Nanobody replacements against a bacterial peptidase M23 domain

The target was a bacterial peptidase M23 domain-containing protein.

Target sequence: MTQPARGKLVQRFGQDTKTGSSAKGATFETRLRAQVVAPFDGKVVFAGPFKGYGQILIIQHGDAYHTLLAGIARVDATLGQLLLAGEPVGVMGSQEAGTRLYVEVRRKGQPVNPLPWFTAARDKVRG

Starting nanobody, numbered sequentially rather than by an antibody scheme: QVQLQESGGGLVQAGGSLRLSCAASGNISSNDLMGWYRQAPGKEREFVAAILGEGFTLYADSVKGRFTISRDNAKNTVYLQMNSLKPEDTAVYYCASLSTGYWGQGTQVTVSS

Co-folded model of the target and the binder:
């Protein structure tokens, strides 16, 4: 899987949140108007606005995995669209309030740490 | 093939509750993103709630805190518990499998003053 946008990790999976619960995904601080890409081949199963979350995009990857991306300023992908890994799907905001990208990865509906998904294949190739 | 059948709609007074059911036949995986949408007269169909697996849920702001989506994978059924109903909740409610693109025929919910 490809990291959906370049940015600094500002919240880790499992980190305590302000509400006292554990984070179900990771949050990245991106550059203004950063490109957002599909992390892996998949199909768009949801795209739409939510108050407090910006635009949300959910991508189904095969039978078992979903990626949720939230905080996108403009989603360019549409429901039912087939995506390749790295394909542009949207852009982050042009103001500092629009530069937090939230990423969840779910396996069979259960949240998993998304970070190993973005980096683990590179490390193992050196083997 | 997937067939979705909604039930549990009806007439209820404001402040009341209803529980909608969506029974799925055919090949619905617990990994499918299942959802509820509604369409009021003269309005576009709008998102209400979605569920993925057992624990991921998503709600429209207008229903958050009042509606609860759930599923029973053994019965291949998705539920929408609607509490504190308001007249603006009046609509035809549709169940959908967003992973497969199948929709039910809808069930009428009417909330009176």
């Amino acid at each position: 899987m490809t990291q959906p946008a370049r940015g600094k990790l500002v919240q880790r999976f499992g980190q305590d949140t302000k509400t006292g619960s554990s984070a179900k995904g990771a949050t990245f601080e991106t550059r203004l108007r950063a490109q957002v890409v599909a992390p892996f081949d998949g199909k768009v199963v949801f795209a739409g606005p939510f108050k407090g979350y910006g635009q949300i995009l959910i991508i189904q990857h095969g039978d078992a995995y979903h990626t949720l991306l939230a905080g996108i300023a403009r989603v360019d992908a549409t429901l039912g669209q087939l995506l390749l890994a790295g394909e542009p799907v949207g852009v982050m905001g042009s103001q500092e309030a629009g530069t937090r990208l939230y990423v969840e990865v779910r396996r069979k509906g259960q949240p998993v740490n998304p970070l190993p998904w973005f980096t683990a294949a590179r490390d193992k190739v050196r083997g | 093939q997937v067939q979705l059948q909604e039930s549990g709609g009806g007439l209820v007074q404001a402040g009341g509750s209803l529980r909608l059911s969506c029974a799925a036949s055919g090949n619905i995986s617990s990994n499918d993103l299942m959802g509820w949408y509604r369409q009021a007269p003269g309005k576009e169909r709008e998102f209400v709630a979605a569920i993925l697996g057992e624990g991921f849920t998503l709600y429209a702001d207008s229903v958050k805190g009042r509606f609860t989506i759930s599923r029973d994978n053994a019965k291949n059924t998705v539920y929408l518990q609607m509490n504190s109903l308001k007249p603006e909740d009046t609509a035809v409610y549709y169940c959908a499998s967003l992973s497969t693109g199948y929709w039910g025929q809808g069930t009428q919910v009417t909330v009176s003053s």

All structures and effects here were predicted by computation, not measured in experiments.

Round 1. L98I, in CDR3, decreased predicted affinity. Isoleucine is as hydrophobic as leucine but branches closer to the backbone. Neither the starting nanobody nor this variant had a reliable pose, so no contact could explain the difference.

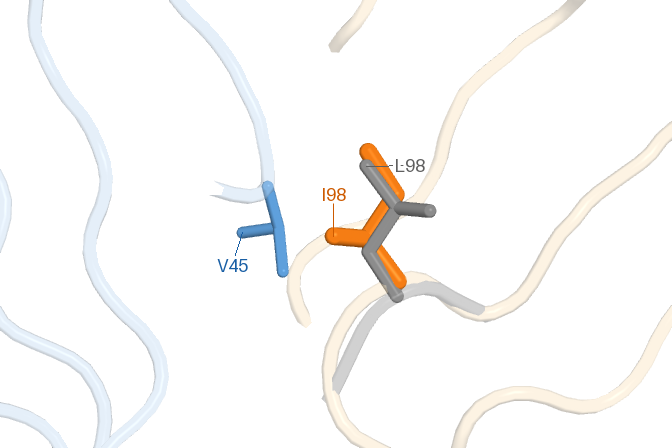
L98I near target V45, with the old binder laid onto the new pose; close-ups show old side chains gray, new ones orange and target residues blue. Throughout, dashed lines are the polar contacts of just the one model drawn; a bond that most other predictions lack is treated as absent in the text.

Round 2. With L98D, the nanobody was expected to be a weaker binder. This put a short, negatively charged side chain at the same CDR3 position. Its placement on the target remained uncertain, and the starting design stayed on as the parent sequence.

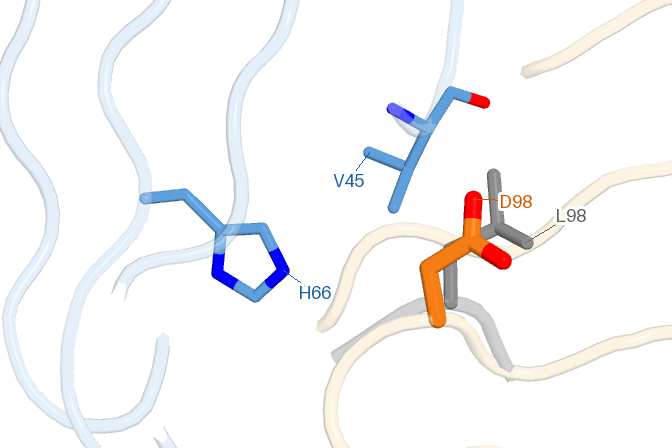
L98D near target V45 and H66, with the old binder laid onto the new pose.

Round 3. N31R+L52K+Y59F lowered predicted affinity. The replacements added positive charges to CDR1 and CDR2 and removed a hydroxyl from CDR2. With three changes and no dependable model of the complex, the loss could not be assigned to any one.

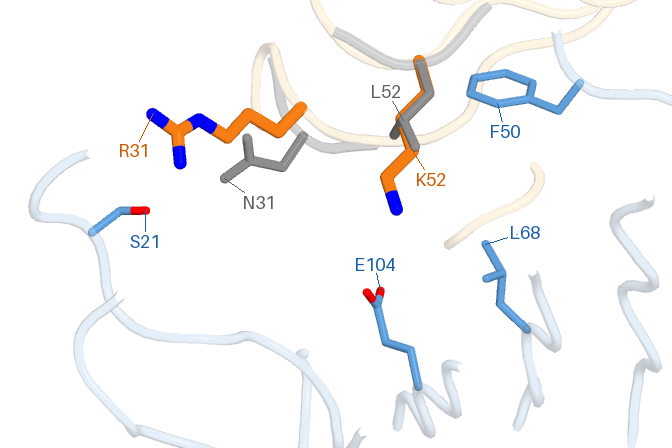
L52K and N31R near target S21, F50, L68 and E104, with the old binder laid onto the new pose.

Round 4. L33M+L98V+S99N gave what was expected to be a weaker binder. CDR1 received a more flexible hydrophobic residue, while CDR3 received a smaller hydrophobic one and an amide. The binding mode was still unresolved.

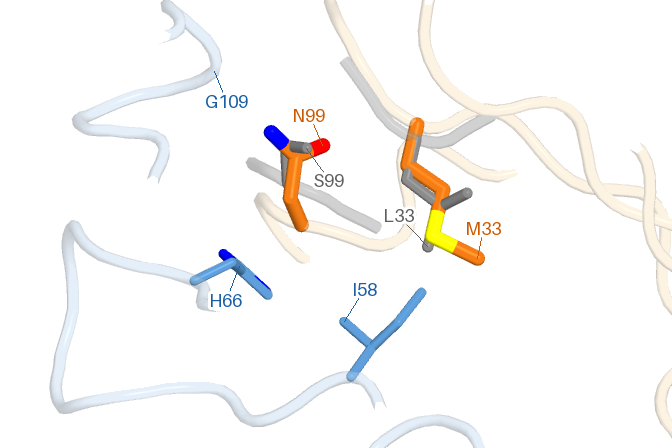
S99N and L33M near target I58, H66 and G109, with the old binder laid onto the new pose.

Round 5. After L52F, predicted affinity fell. An aromatic ring at this CDR2 position offered more hydrophobic surface, but no trustworthy pose emerged to show how it fitted.

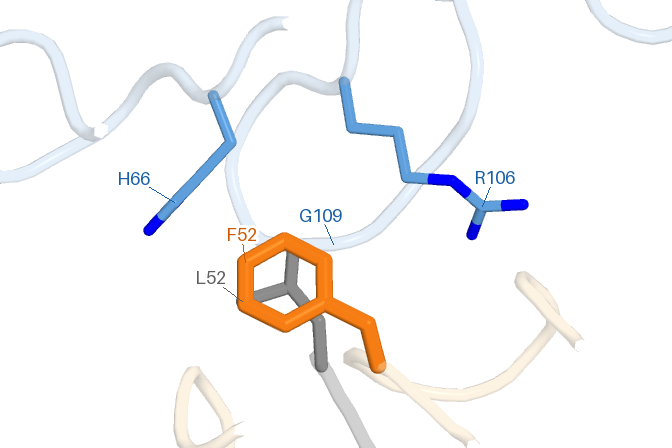
L52F with target H66, R106 and G109.

Round 6. L52I+G55Y was expected to bind more weakly. Both replacements were in CDR2, one moving a branch point and the other swapping flexible glycine for a large ring. The model was too uncertain to suggest a cause.

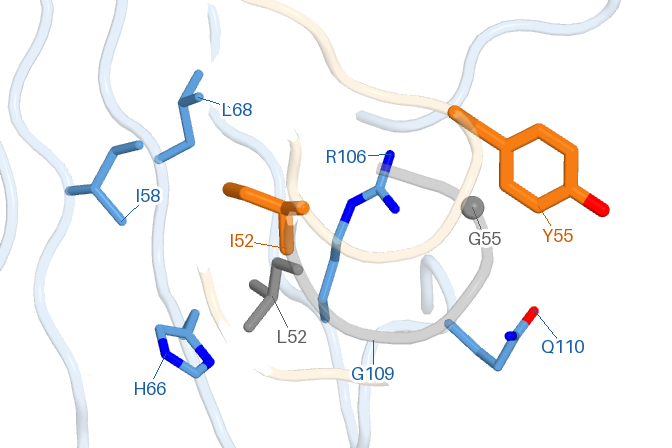
L52I and G55Y with target I58, H66, L68, R106, G109 and Q110.

Round 7. S99Y, in CDR3, increased predicted affinity. Where the serine version had lacked a reliable pose, binder Y99 now lay against K43, V45 and Q60 on the target's strands, and its backbone hydrogen-bonded to K43. The broad ring probably covered this partly polar, partly hydrophobic patch as serine could not. The variant became the parent sequence.

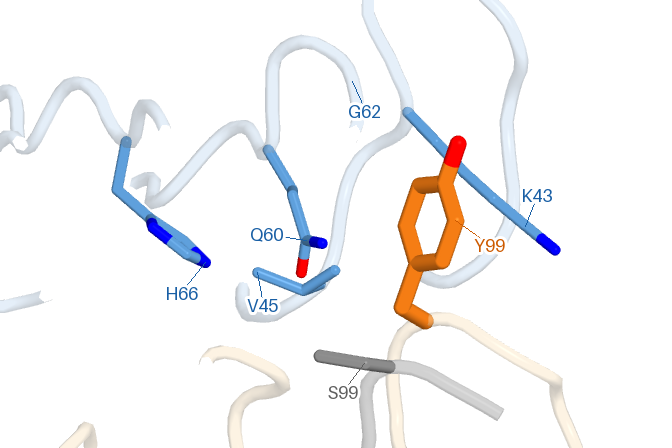
S99Y with target K43, V45, Q60, G62 and H66.

Round 8. G55D+L98T produced a large increase in predicted affinity. In CDR2, G55 had made no lasting contact, whereas D55 formed salt bridges with target K24 and R106. In CDR3, L98 had rested against target L79; T98 kept that contact, added V45 and hydrogen-bonded to the V45 backbone. Threonine plausibly suited this spot by offering both a methyl and a hydroxyl. Binder L33 also reached target I58, while binder L52 moved from target G109 to R106, which binder F56 left. The two replacements were carried forward together, their separate shares unknown.

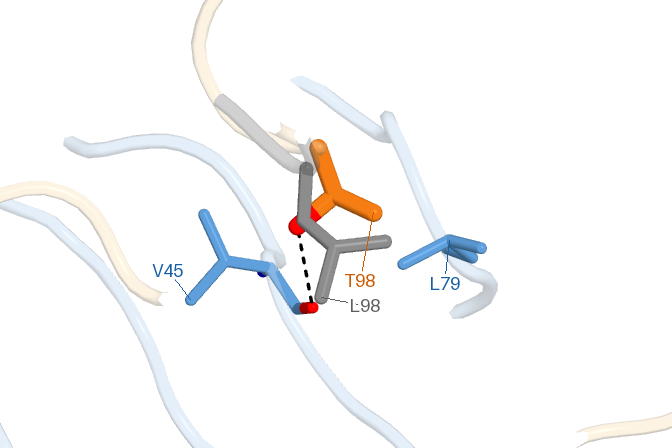
L98T with target V45 and L79.

Round 9. D32Q+L33F+L58I was expected to be a stronger binder. In CDR1, Q32 kept the aspartate's hydrogen bond to target Q60 and added one to the backbone of target D63, perhaps helped by its longer reach and lack of charge. F33 extended the leucine's contacts with target V45 and I58 to include F46. In CDR2, binder I58 touched target F46 and F50, as leucine had. Binder L52 also gained target L68, and binder F56 gained target F50 and I56. Broader hydrophobic coverage may have helped, though no replacement could be credited alone. All three entered the parent sequence.

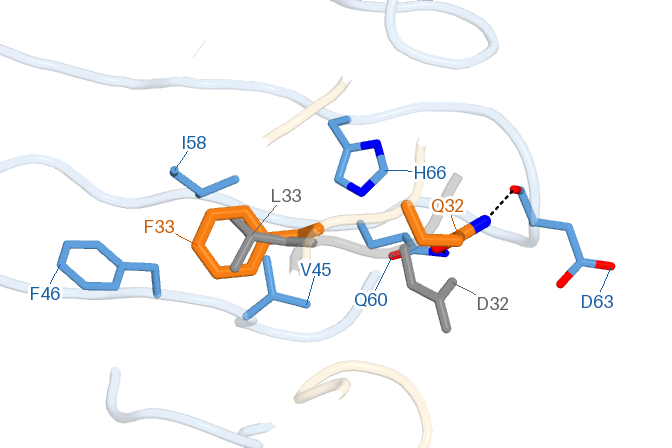
L33F and D32Q with target V45, F46, I58, Q60, D63 and H66.

Round 10. I58N sharply decreased predicted affinity. The CDR2 isoleucine had sat against target F46 and F50, and with asparagine the complex no longer had a credible pose. Leucine had made the same contacts as isoleucine, suggesting that this aromatic pair needed a hydrophobic partner rather than a polar amide.

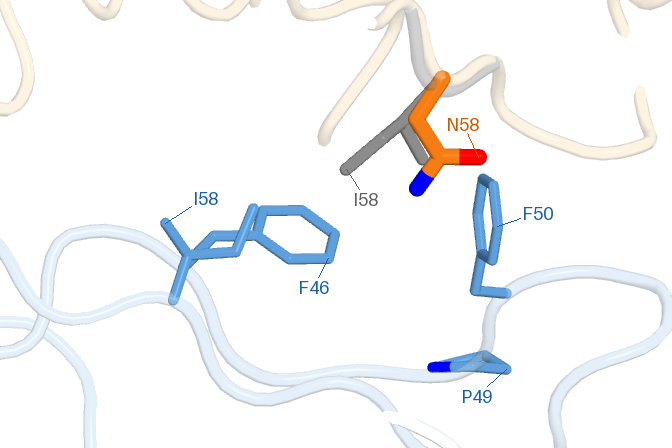
I58N near target F46, P49, F50 and I58, with the variant laid onto the earlier design's pose.

Round 11. With F56W, a much weaker binder was expected. In CDR2, F56 had contacted target F50, I56, I58 and L68. Tryptophan kept the last two but exchanged the first two for the more polar H66 and R106. Binder F33 traded target F46 for H66, and binder L52 lost target L68 and R106. The larger ring apparently fitted the hydrophobic patch poorly and displaced its neighbours.

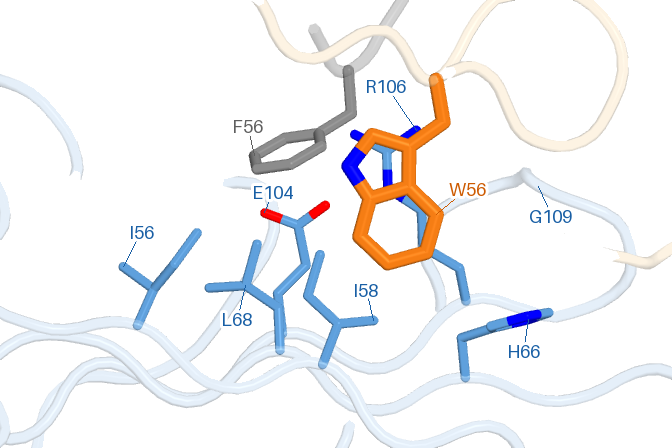
F56W with target I56, I58, H66, L68, E104, R106 and G109.

Round 12. Predicted affinity dropped steeply with N31L+T98S+Y99S. In CDR1, N31 had touched target K108 and hydrogen-bonded to its backbone, but leucine held no stable contact. S98 still touched target V45, yet lost L79 and hydrogen-bonded to K43 instead of the V45 backbone. S99 met only target L79, giving up the tyrosine's contacts with K43, V45 and Q60 and its hydrogen bond to the G62 backbone. New CDR1 contacts with target D63, K108 and G109 evidently did not offset the combined losses.

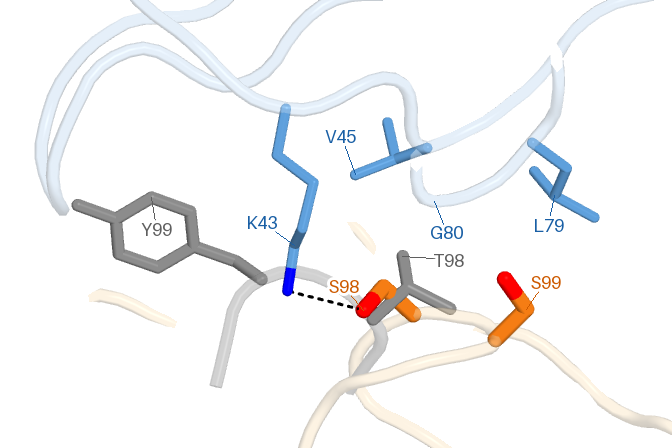
Y99S and T98S near target K43, V45, L79 and G80, with the old binder laid onto the new pose.

Round 13. D55E was expected to be a far weaker binder. Glutamate retained the salt bridge to target R106 but lost the one to K24. Binder L52 also lost target L68, and binder F56 lost target F50 and I56, although binder N31 gained a hydrogen bond to the target D63 backbone. Since the charge was unchanged, the extra methylene probably upset the spacing that let CDR2 engage both basic residues while staying closely packed.

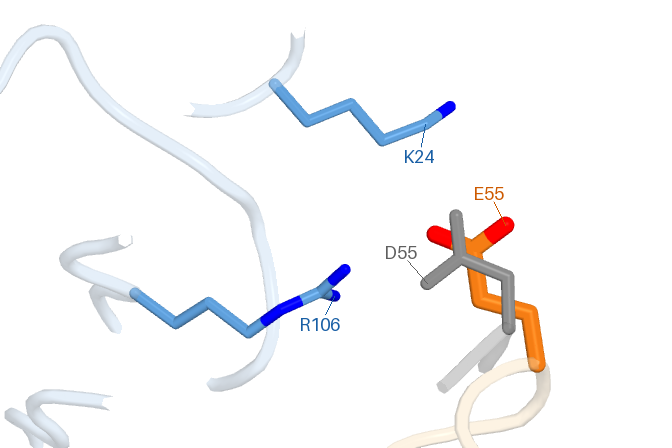
D55E with target K24 and R106.

Round 14. L52I caused a large decrease in predicted affinity. Leucine had nestled against target H66, L68 and R106, whereas isoleucine touched target I58 and R106, and the nanobody shifted. CDR1 picked up target H66, K108 and G109, but binder T98 lost its hold on target V45 and L79. These side chains are isomers, so shape was the likely cause.

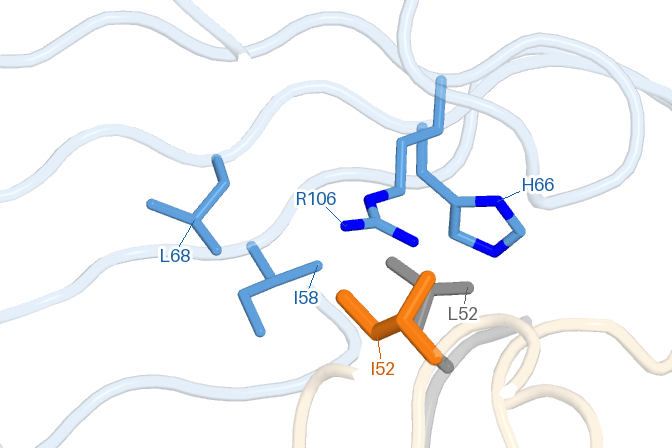
L52I with target I58, H66, L68 and R106.

Round 15. Y99F reduced predicted affinity substantially. Phenylalanine preserved the packing against target K43, V45 and Q60 and the backbone hydrogen bond to K43. The bond to the target G62 backbone disappeared, and binder I58 slipped off target F50. Only the hydroxyl had been removed, which suggested that it helped anchor the ring.

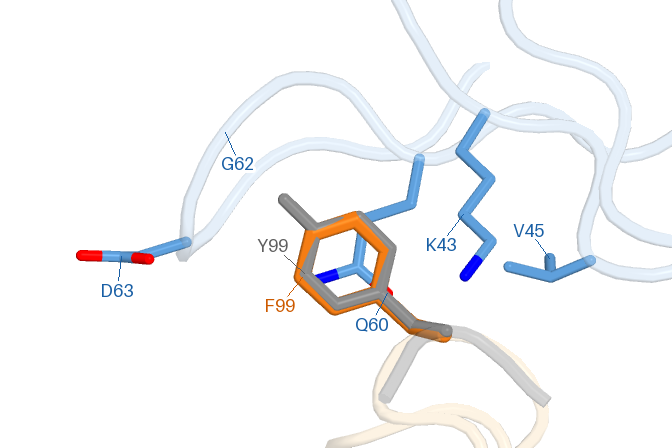
Y99F with target K43, V45, Q60, G62 and D63.

Round 16. L52V+T98N yielded an expected binder much weaker than the parent sequence. V52 gave up the leucine's packing and made only a backbone hydrogen bond to target R106. N98 left target V45 and L79 for K43, Q60 and H66. The pose moved, with CDR1 gaining target H66, K108 and G109 while binder Y99 stopped packing against target K43 and Q60. Either replacement could have driven this, though the shift echoed that of isoleucine, which is also beta-branched, at position 52.

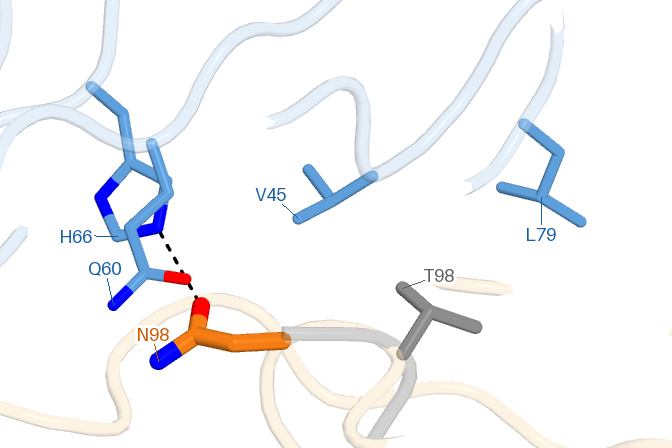
T98N with target V45, Q60, H66 and L79.

Round 17. For Q32D+D55T+Y99S, predicted affinity decreased greatly. D32 lost the hydrogen bonds to target Q60 and D63, neutral T55 lost both salt bridges, and S99 only grazed the patch that tyrosine had covered. Binder F56 also left target F50. All three CDRs gave up contacts at once, so the blame could not be divided.

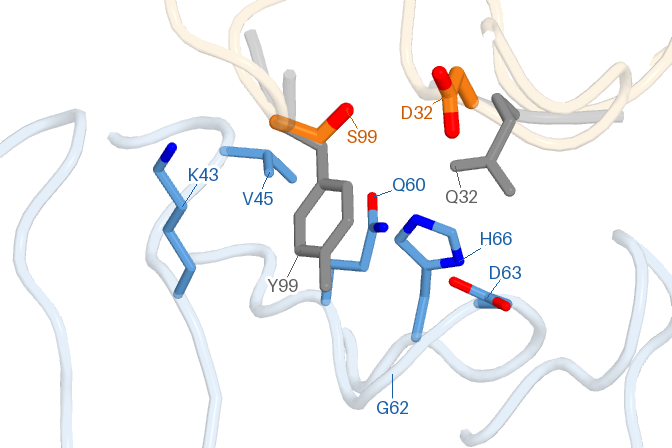
Y99S and Q32D with target K43, V45, Q60, G62, D63 and H66.

Round 18. N31Q+F33L+D55V was expected to be a considerably weaker binder. In the parent sequence, N31 had engaged target K108, F33 had covered target V45, F46 and I58, and D55 had bridged target K24 and R106. The variant had no reliable pose. Removing the acid while shrinking a hydrophobic anchor was a plausible cause, but neither change was isolated.

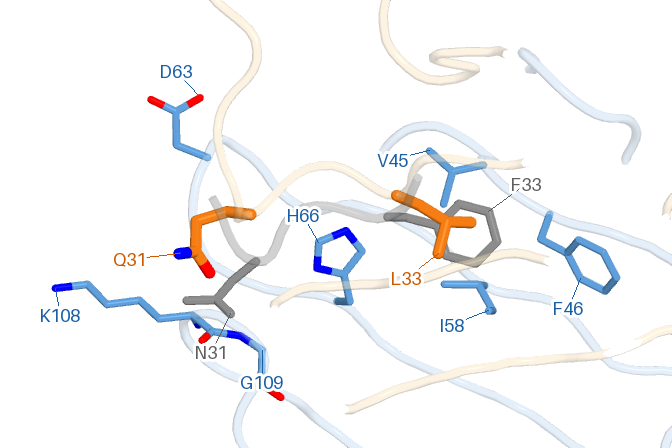
F33L and N31Q with target V45, F46, I58, D63, H66, K108 and G109.

The best design overall came from round 9 and carried D32Q+L33F+G55D+L58I+L98T+S99Y. It had a confidently modelled interface and far higher predicted affinity than the start.

Final nanobody: QVQLQESGGGLVQAGGSLRLSCAASGNISSNQFMGWYRQAPGKEREFVAAILGEDFTIYADSVKGRFTISRDNAKNTVYLQMNSLKPEDTAVYYCASTYTGYWGQGTQVTVSS

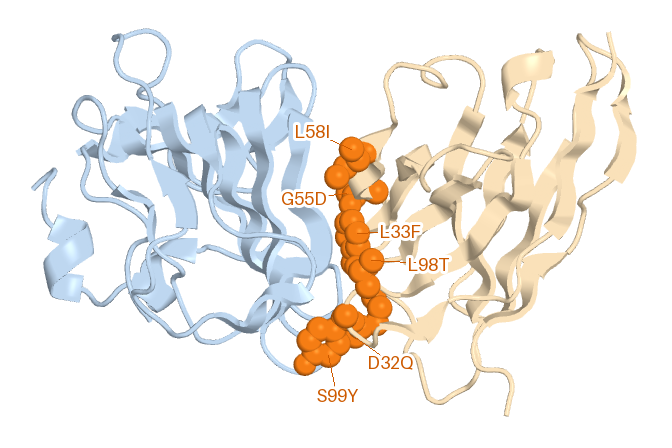
The whole final complex, with the target pale blue, the binder pale orange and side chains differing from the start as orange spheres.

The predictions favored well-fitted hydrophobic side chains over the target's strands. Binder F33, F56 and I58, with framework F47, covered target V45, F46, F50, I56, I58 and L68, while binder L52 sat against target H66, L68 and R106. Around this core, they favored a short acid at binder position 55 for target K24 and R106, and tyrosine at 99 to cover target K43, V45 and Q60 and bond to G62. With less direct evidence, since these changed only in combinations, they also favored threonine at 98 for target V45 and L79, and amides at 31 and 32 for target K108, Q60 and D63. Framework K64 lay against target K51 despite their like charges, a pairing left untested.

The replacements to avoid, by these predictions, were a polar residue at binder position 58, a larger ring at 56, beta-branching at 52, a longer or uncharged side chain at 55, and loss of the ring or its hydroxyl at 99.